Side-chain replacements in a minibinder against a nuclear transport factor 2 family protein

The target is a nuclear transport factor 2 family protein from Pseudomonadota.

Target sequence: MNVQDHTAIAELAQTYFDALYEGDAAKFEAIFHADGYLHSNGGNAYAHMDVPTYLNVVRNREAPAARGEARADEVLGISFLSPTLAILTTREVFLPKLFTDVLVVVKFGDDWKIVSKAWDFTMIDQK

Starting binder sequence: SVEEVRRLIEKLKSGDETFRQMGEDLQRMAEGMAKGDMKQAADAMQRIIDRMKGVSKDDPLAKELKAQLKEMADEMFGALQGYSAEATLKKL

Every structure and effect described here is a computed prediction, not a measurement.

1. Does G36A/Y83L help or harm binding? In the starting binder's loops, G36 makes a backbone-to-backbone hydrogen bond with target H48, and Y83 rests against target V57 and R61. Prediction: It harms binding greatly. The variant cannot be placed reliably on the target. Glycine may allow a turn that alanine resists, or leucine may be a poor substitute for the aromatic ring.

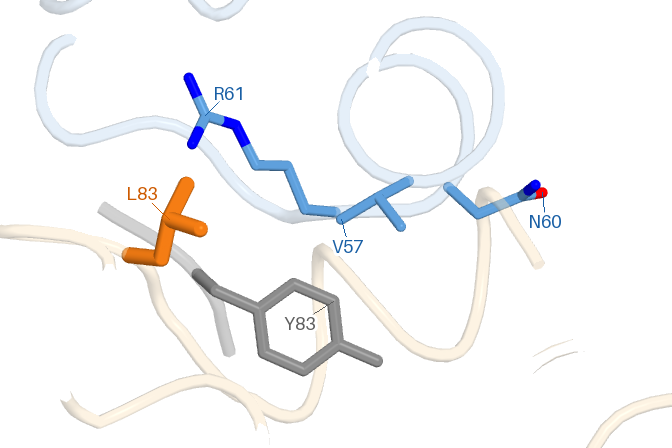
Binder Y83L laid onto the earlier design's pose near target V57, N60 and R61, with the old side chain gray, the new one orange and target residues blue. Dashes in these pictures mark polar contacts in a single prediction; the text goes by what most predictions agree on, which may be fewer bonds.

2. Is K39F/A79T/Y83S neutral as far as binding goes? Binder K39, in helix 3, touches target T53; A79, in helix 4, lies against target W119 and hydrogen-bonds to it through the backbone; Y83 meets target V57 and R61. Prediction: No, it is highly detrimental. No dependable pose emerges. Losing the Y83 ring is again a possible cause, though either other replacement could be responsible.

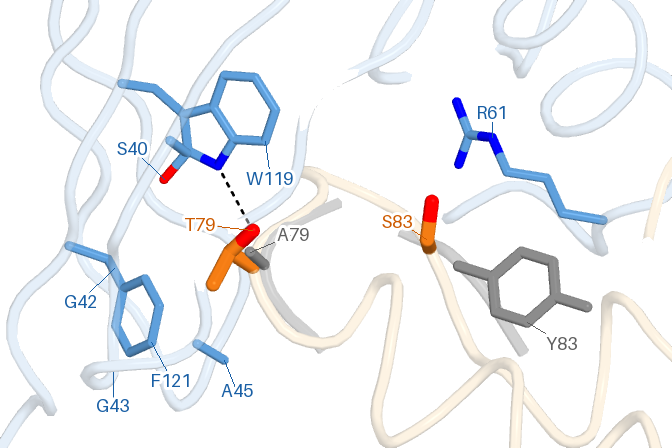
Binder A79T/Y83S with target residues including A45, R61, W119 and F121.

3. Is the G36L/S84Y variant a worse binder than the running best? Binder G36 bonds to the backbone of target H48, while loop residue S84 only grazes target R61, E62 and R67. Prediction: Yes, it binds far worse. Its placement is uncertain, so contacts offer no explanation, but these loops may lack room for large side chains.

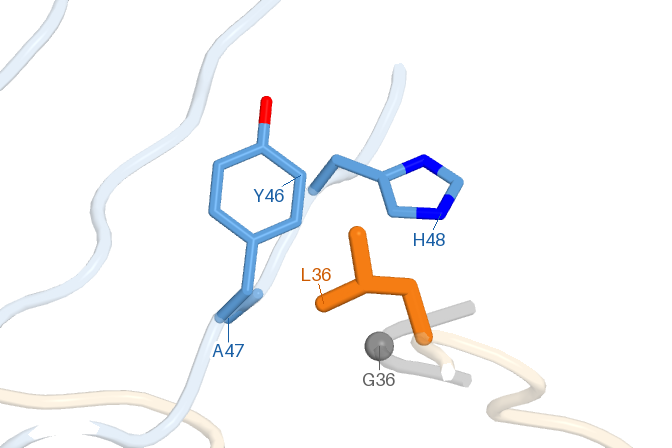
Binder G36L beside target Y46, A47 and H48.

4. Does M38N/K39Q/G78Q compromise recognition of the target? Binder M38, in helix 3, lies along target A47, H48 and M49, pairing backbones with H48. Binder K39 touches target T53, and the backbone of G78, in helix 4, bonds to target K97. Prediction: Yes, severely. No clear binding mode remains. Short, polar asparagine may cover the target strand less well than methionine, although its effect is not isolated.

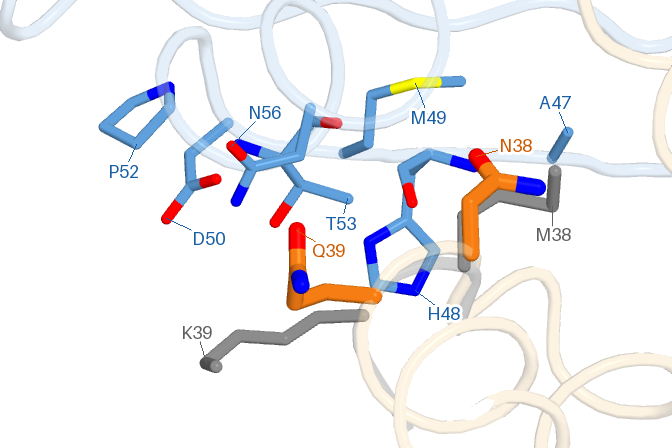
Binder M38N/K39Q laid onto the earlier design's pose, near target A47, H48, M49 and T53.

5. Is there any binding penalty from G36V/M38Y/T88D? Binder G36 and M38 hold the target strand around H48, and T88, in helix 5, hydrogen-bonds to the backbone of target N60. Prediction: Yes, a penalty, so the starting design remains the running best. The pose is again unresolved. Alanine, leucine and valine at binder position 36 all accompany losses, suggesting a need for glycine, though none is tested alone.

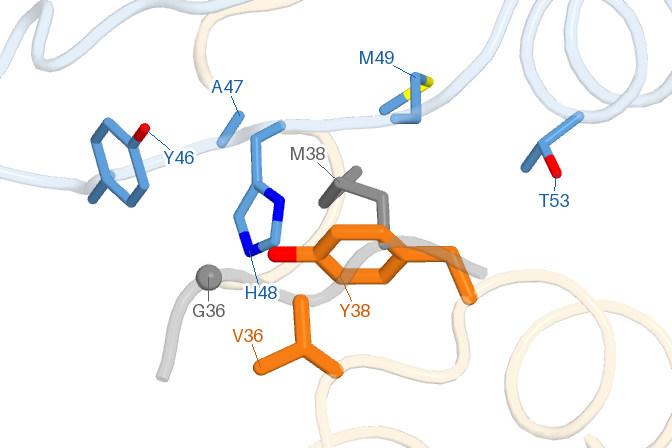
Binder G36V/M38Y with target Y46, A47, H48, M49 and T53.

6. Is the Q81E/A87S/T88S variant the better binder here? Binder loop residue Q81 reaches among target L20, F94 and F99, hydrogen-bonding to E92, D101 and K117 and, through its backbone, to R61. In binder helix 5, A87 touches target E62 and T88 bonds to target N60. Prediction: Yes, far better, and it becomes the running best. Binder E81 stays in the pocket and forms a salt bridge with target K117. Binder S87 still meets target E62, S88 loses the hydrogen bond, and Y83 leaves target R61. The salt bridge plausibly outweighs repulsion from nearby target E92 and D101, but the serines may share the credit.

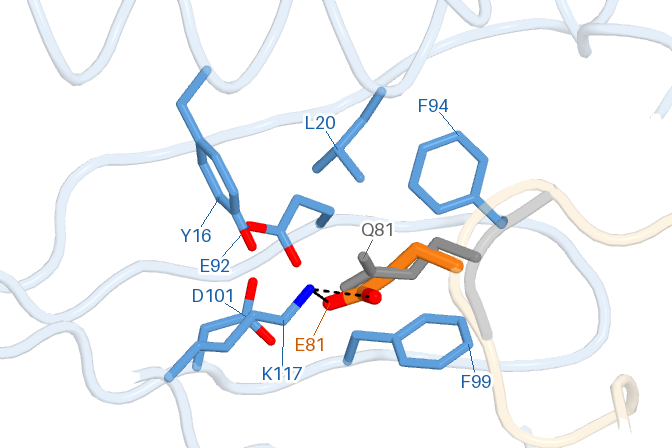
Binder Q81E among target Y16, L20, E92, F94, F99, D101 and K117.

7. Put plainly, does K39R/S84A help or harm binding? In the running best, K39 touches target T53 and S84 sits against target R67. Prediction: It harms binding greatly. Binder R39 keeps its contact and adds a salt bridge to target D50, while A84 scarcely reaches target R67. Perhaps the serine's contact is worth more than the added charge pair, but the contacts do not readily explain so large a loss.

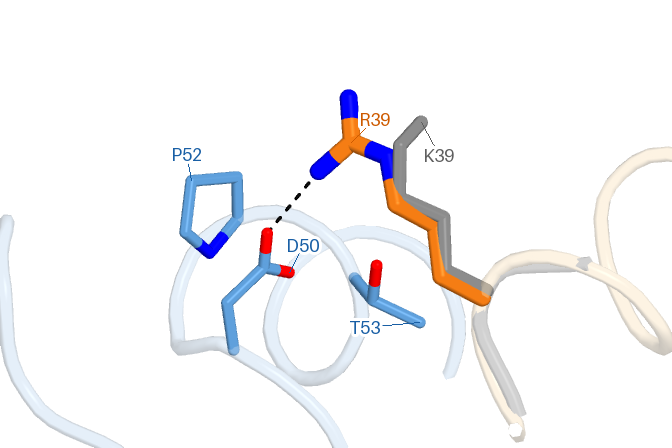
Binder K39R with target D50, P52 and T53.

8. Is A79M/L80I/S88E a neutral change for binding? The backbone of binder A79 bonds to target W119, loop residue L80 leans on that same tryptophan, and S88 brushes target N60 and R61. Prediction: No, it is detrimental. Binder M79 keeps the bond and spreads over target A45, A47, W119 and F121. Binder I80 trades target W119 for M49, and E88 meets target N60. Isoleucine branches close to the backbone and may fit this loop poorly, offsetting the added contacts.

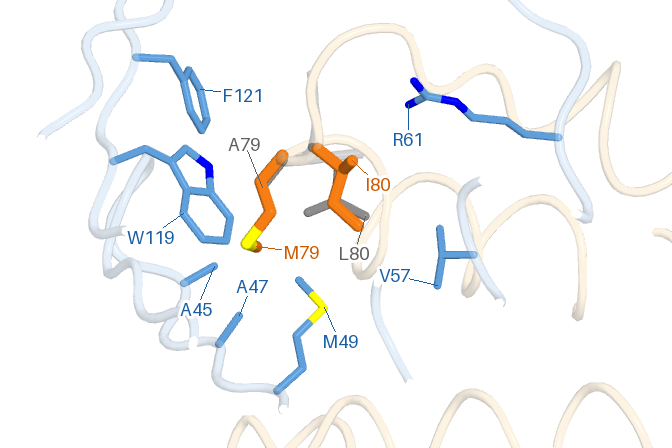
Binder A79M/L80I with target residues including A45, A47, M49, W119 and F121.

9. Is the binder worse after F77N than the running best is? Binder F77, in helix 4, rests on target V57. Prediction: Yes, it binds far worse. N77 leaves that valine and only skims target K97. Elsewhere, binder L80 gains target M49 and V57, and E81 bonds to target Y54, but M38 and S87 lose their packing against target H48 and E62, respectively. A small amide probably cannot supply the ring's hydrophobic bulk.

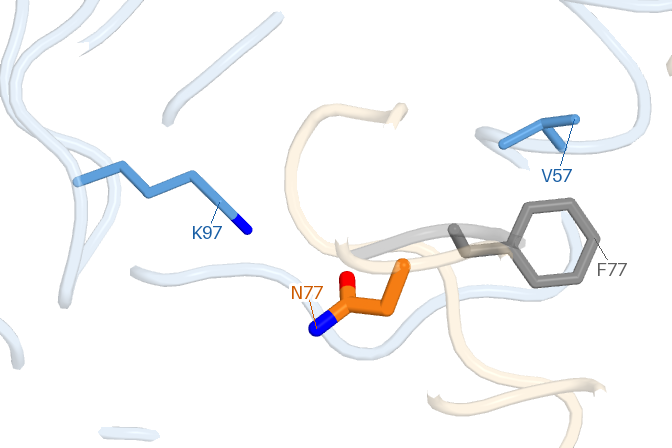
Binder F77N with target V57 and K97.

10. Does M38V/G82H compromise recognition? Binder M38 lines target A47, H48 and M49, while loop residue G82 lightly contacts target R61, E62, P64, R67 and F94. Prediction: Yes, recognition suffers. Binder V38 retains methionine's partners and backbone bond, and H82 settles against target P64 and F94, hydrogen-bonding to R67 and E69. These contacts do not explain the loss; methionine's reach or glycine's flexibility may matter.

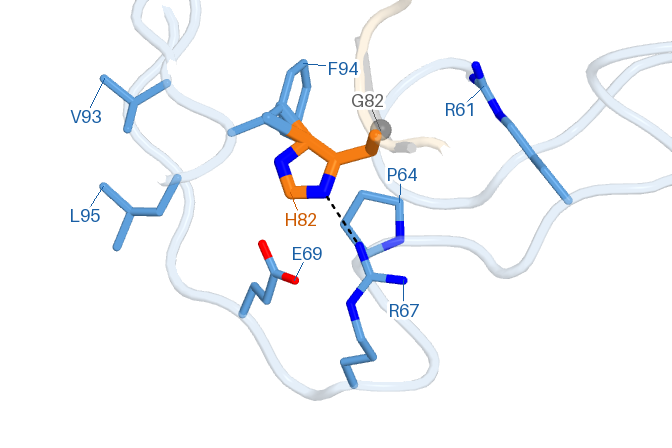
Binder G82H with target residues including P64, R67, E69 and F94.

11. Does L80Q carry any binding penalty? Binder L80 lies against target W119. Prediction: Yes, a large one. Q80 touches target A47 and W119 and bonds to the A45 backbone, but the binder shifts. Its A79 backbone bond moves from target W119 to K97, and its E81 moves away from target L20 and E92 to meet Y54 and form a salt bridge with R61. Nonpolar leucine probably helps keep the loop seated in the pocket.

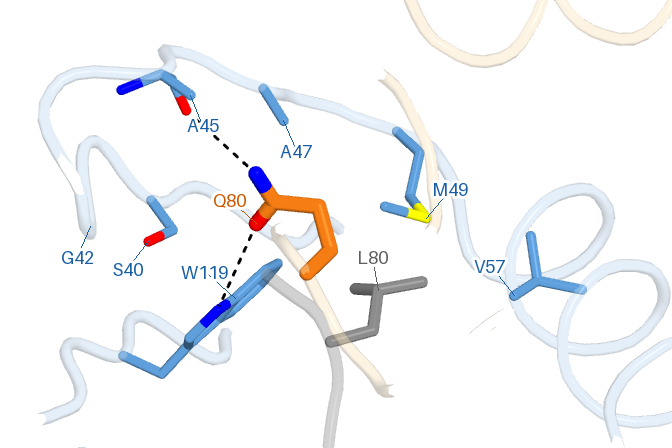
Binder L80Q with target residues including A45, A47, M49 and W119.

12. Is the D37N/F77V variant the better binder here? Binder loop residue D37 touches target H48, and F77 covers target V57. Prediction: No, far worse. There is no trustworthy pose to inspect. Taken with F77N, this suggests that binder position 77 needs size as well as hydrophobicity, though D37N may contribute.

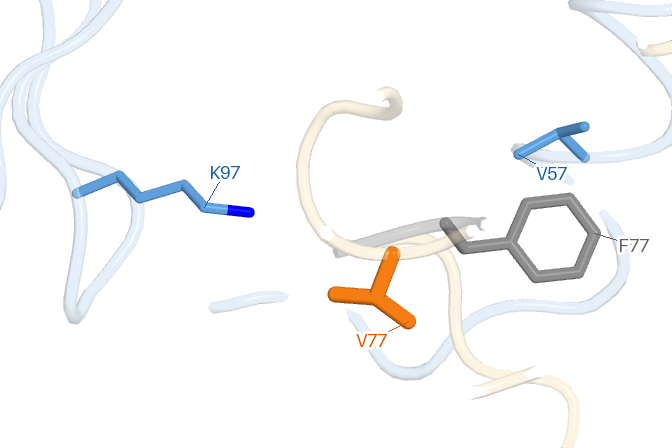
Binder F77V with target V57 and K97.

13. Does D37Q/A79M help binding or harm it? Binder D37 contacts target H48, and A79 bonds through its backbone to target W119. Prediction: Neither, really, and the running best stands. Binder Q37 largely withdraws from the histidine, while M79 keeps the bond and adds packing against target A45, A47 and W119. The effects may cancel or both be small, which hints that L80I or S88E causes the loss in variant 8.

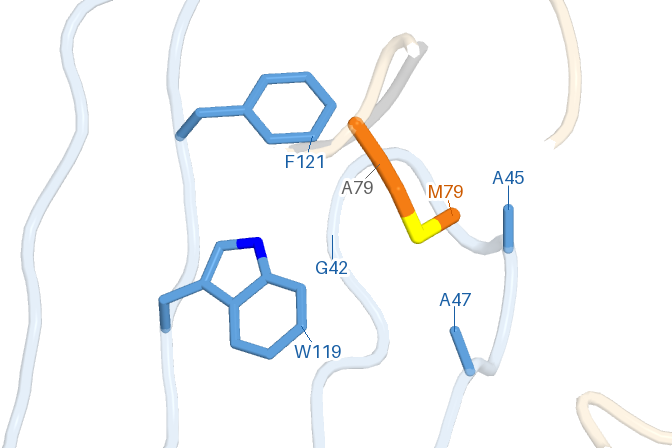
Binder A79M with target G42, A45, A47, W119 and F121.

14. Is D74E/M76Q neutral as far as binding goes? Both residues sit in binder helix 4, and neither makes consistent contact with the target. Prediction: No, it is beneficial, and this variant becomes the running best. Binder Q76 hydrogen-bonds to the backbone of target Y46, E74 just reaches target K97, and Y83 regains target R61. The amide makes a bond that methionine did not, a plausible source of the gain, although the replacements are not tested separately.

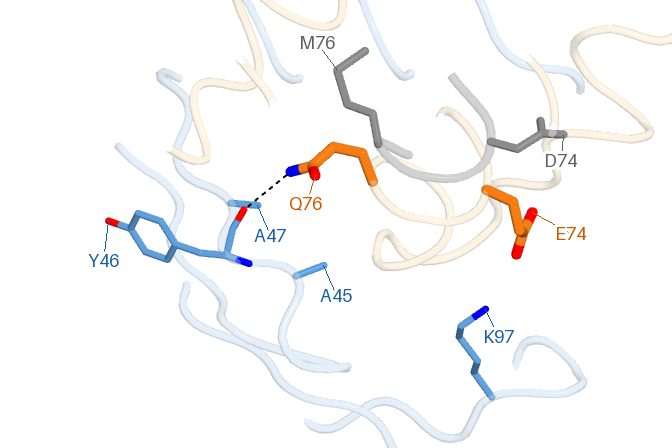
Binder D74E/M76Q with target A45, Y46, A47 and K97.

15. Does the E81W variant bind worse than the running best? Binder E81 sits among target L20, F94 and F99, pairing with K117 close to E92 and D101. Prediction: Yes, far worse. W81 instead lies against target Y54, V57, R61 and W119, and the pose moves. Binder Y83 and S88 pick up target N60, but Q76, A79 and G82 lose hydrogen bonds to target Y46, W119 and R67, respectively. Tryptophan cannot form the salt bridge and is probably too bulky for the pocket.

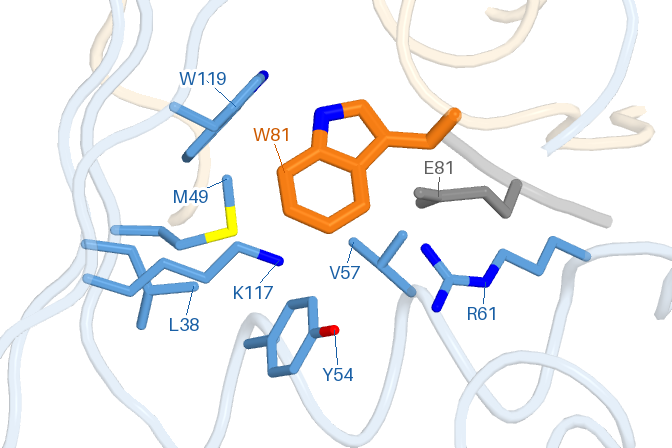
Binder E81W, with the old binder laid onto the new pose, near target Y54, V57, R61, K117 and W119.

16. Does A42F compromise recognition of the target? Binder A42, in helix 3, makes only glancing contact with target V57. Prediction: No, recognition improves, and the replacement is kept. Binder F42 lies across N56, V57 and N60 of a target helix, while binder F77 gives up its contact with that valine. The new ring likely fills space that alanine leaves empty.

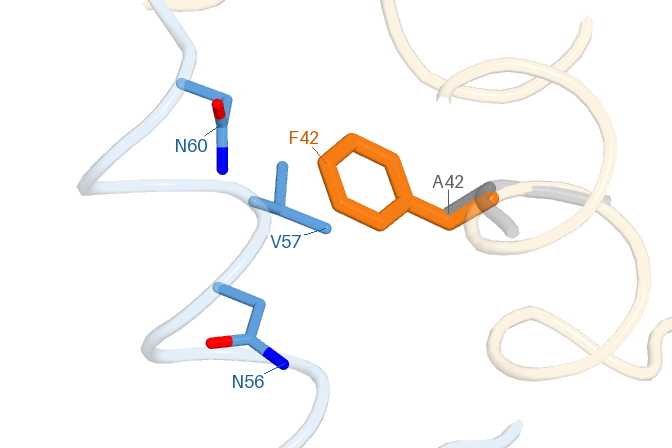
Binder A42F with target N56, V57 and N60.

The best design overall is variant 16, which carries A42F/D74E/M76Q/Q81E/A87S/T88S. It has a confidently modelled interface and is predicted to bind far better than the start.

Final binder sequence: SVEEVRRLIEKLKSGDETFRQMGEDLQRMAEGMAKGDMKQAFDAMQRIIDRMKGVSKDDPLAKELKAQLKEMAEEQFGALEGYSAESSLKKL

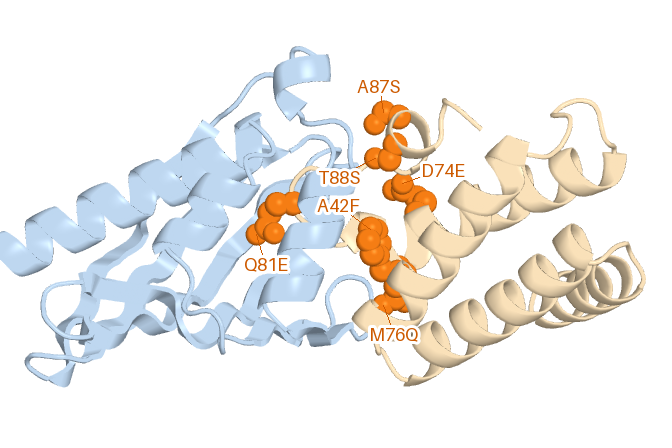
The whole final complex, with the target pale blue, the binder pale orange and side chains that differ from the start as orange spheres.

The predictions favor a binder that puts glutamate at position 81 into the pocket lined by target L20, F94 and F99, where it pairs with K117. Beside it, they favor leucine at 80 against target M49, Y54 and W119. The target helix around V57 suits aromatic rings, supplied by binder F42 and Y83. Binder F77 also seems worth keeping, although its replacements are tested only before F42 takes over its contact.

Around this center, the favored design uses its backbone at G36 and M38 to hydrogen-bond with target H48, and at G78, A79 and G82 to bond with target K97, W119 and R61. Polar binder side chains also take part: Q76 bonds to the backbone of target Y46, and S87 and S88 bond to target R67 and the E62 backbone, though none has an isolated benefit.

The predictions argue against tryptophan at binder position 81, polar glutamine at 80 and a small residue at 77. Less certainly, because the replacements come in combination, they discourage giving up the glycines at 36, 78 and 82 or replacing M38, K39, Y83 and S84. Added contacts alone do not ensure better predicted binding, especially when the loop carrying E81 is displaced.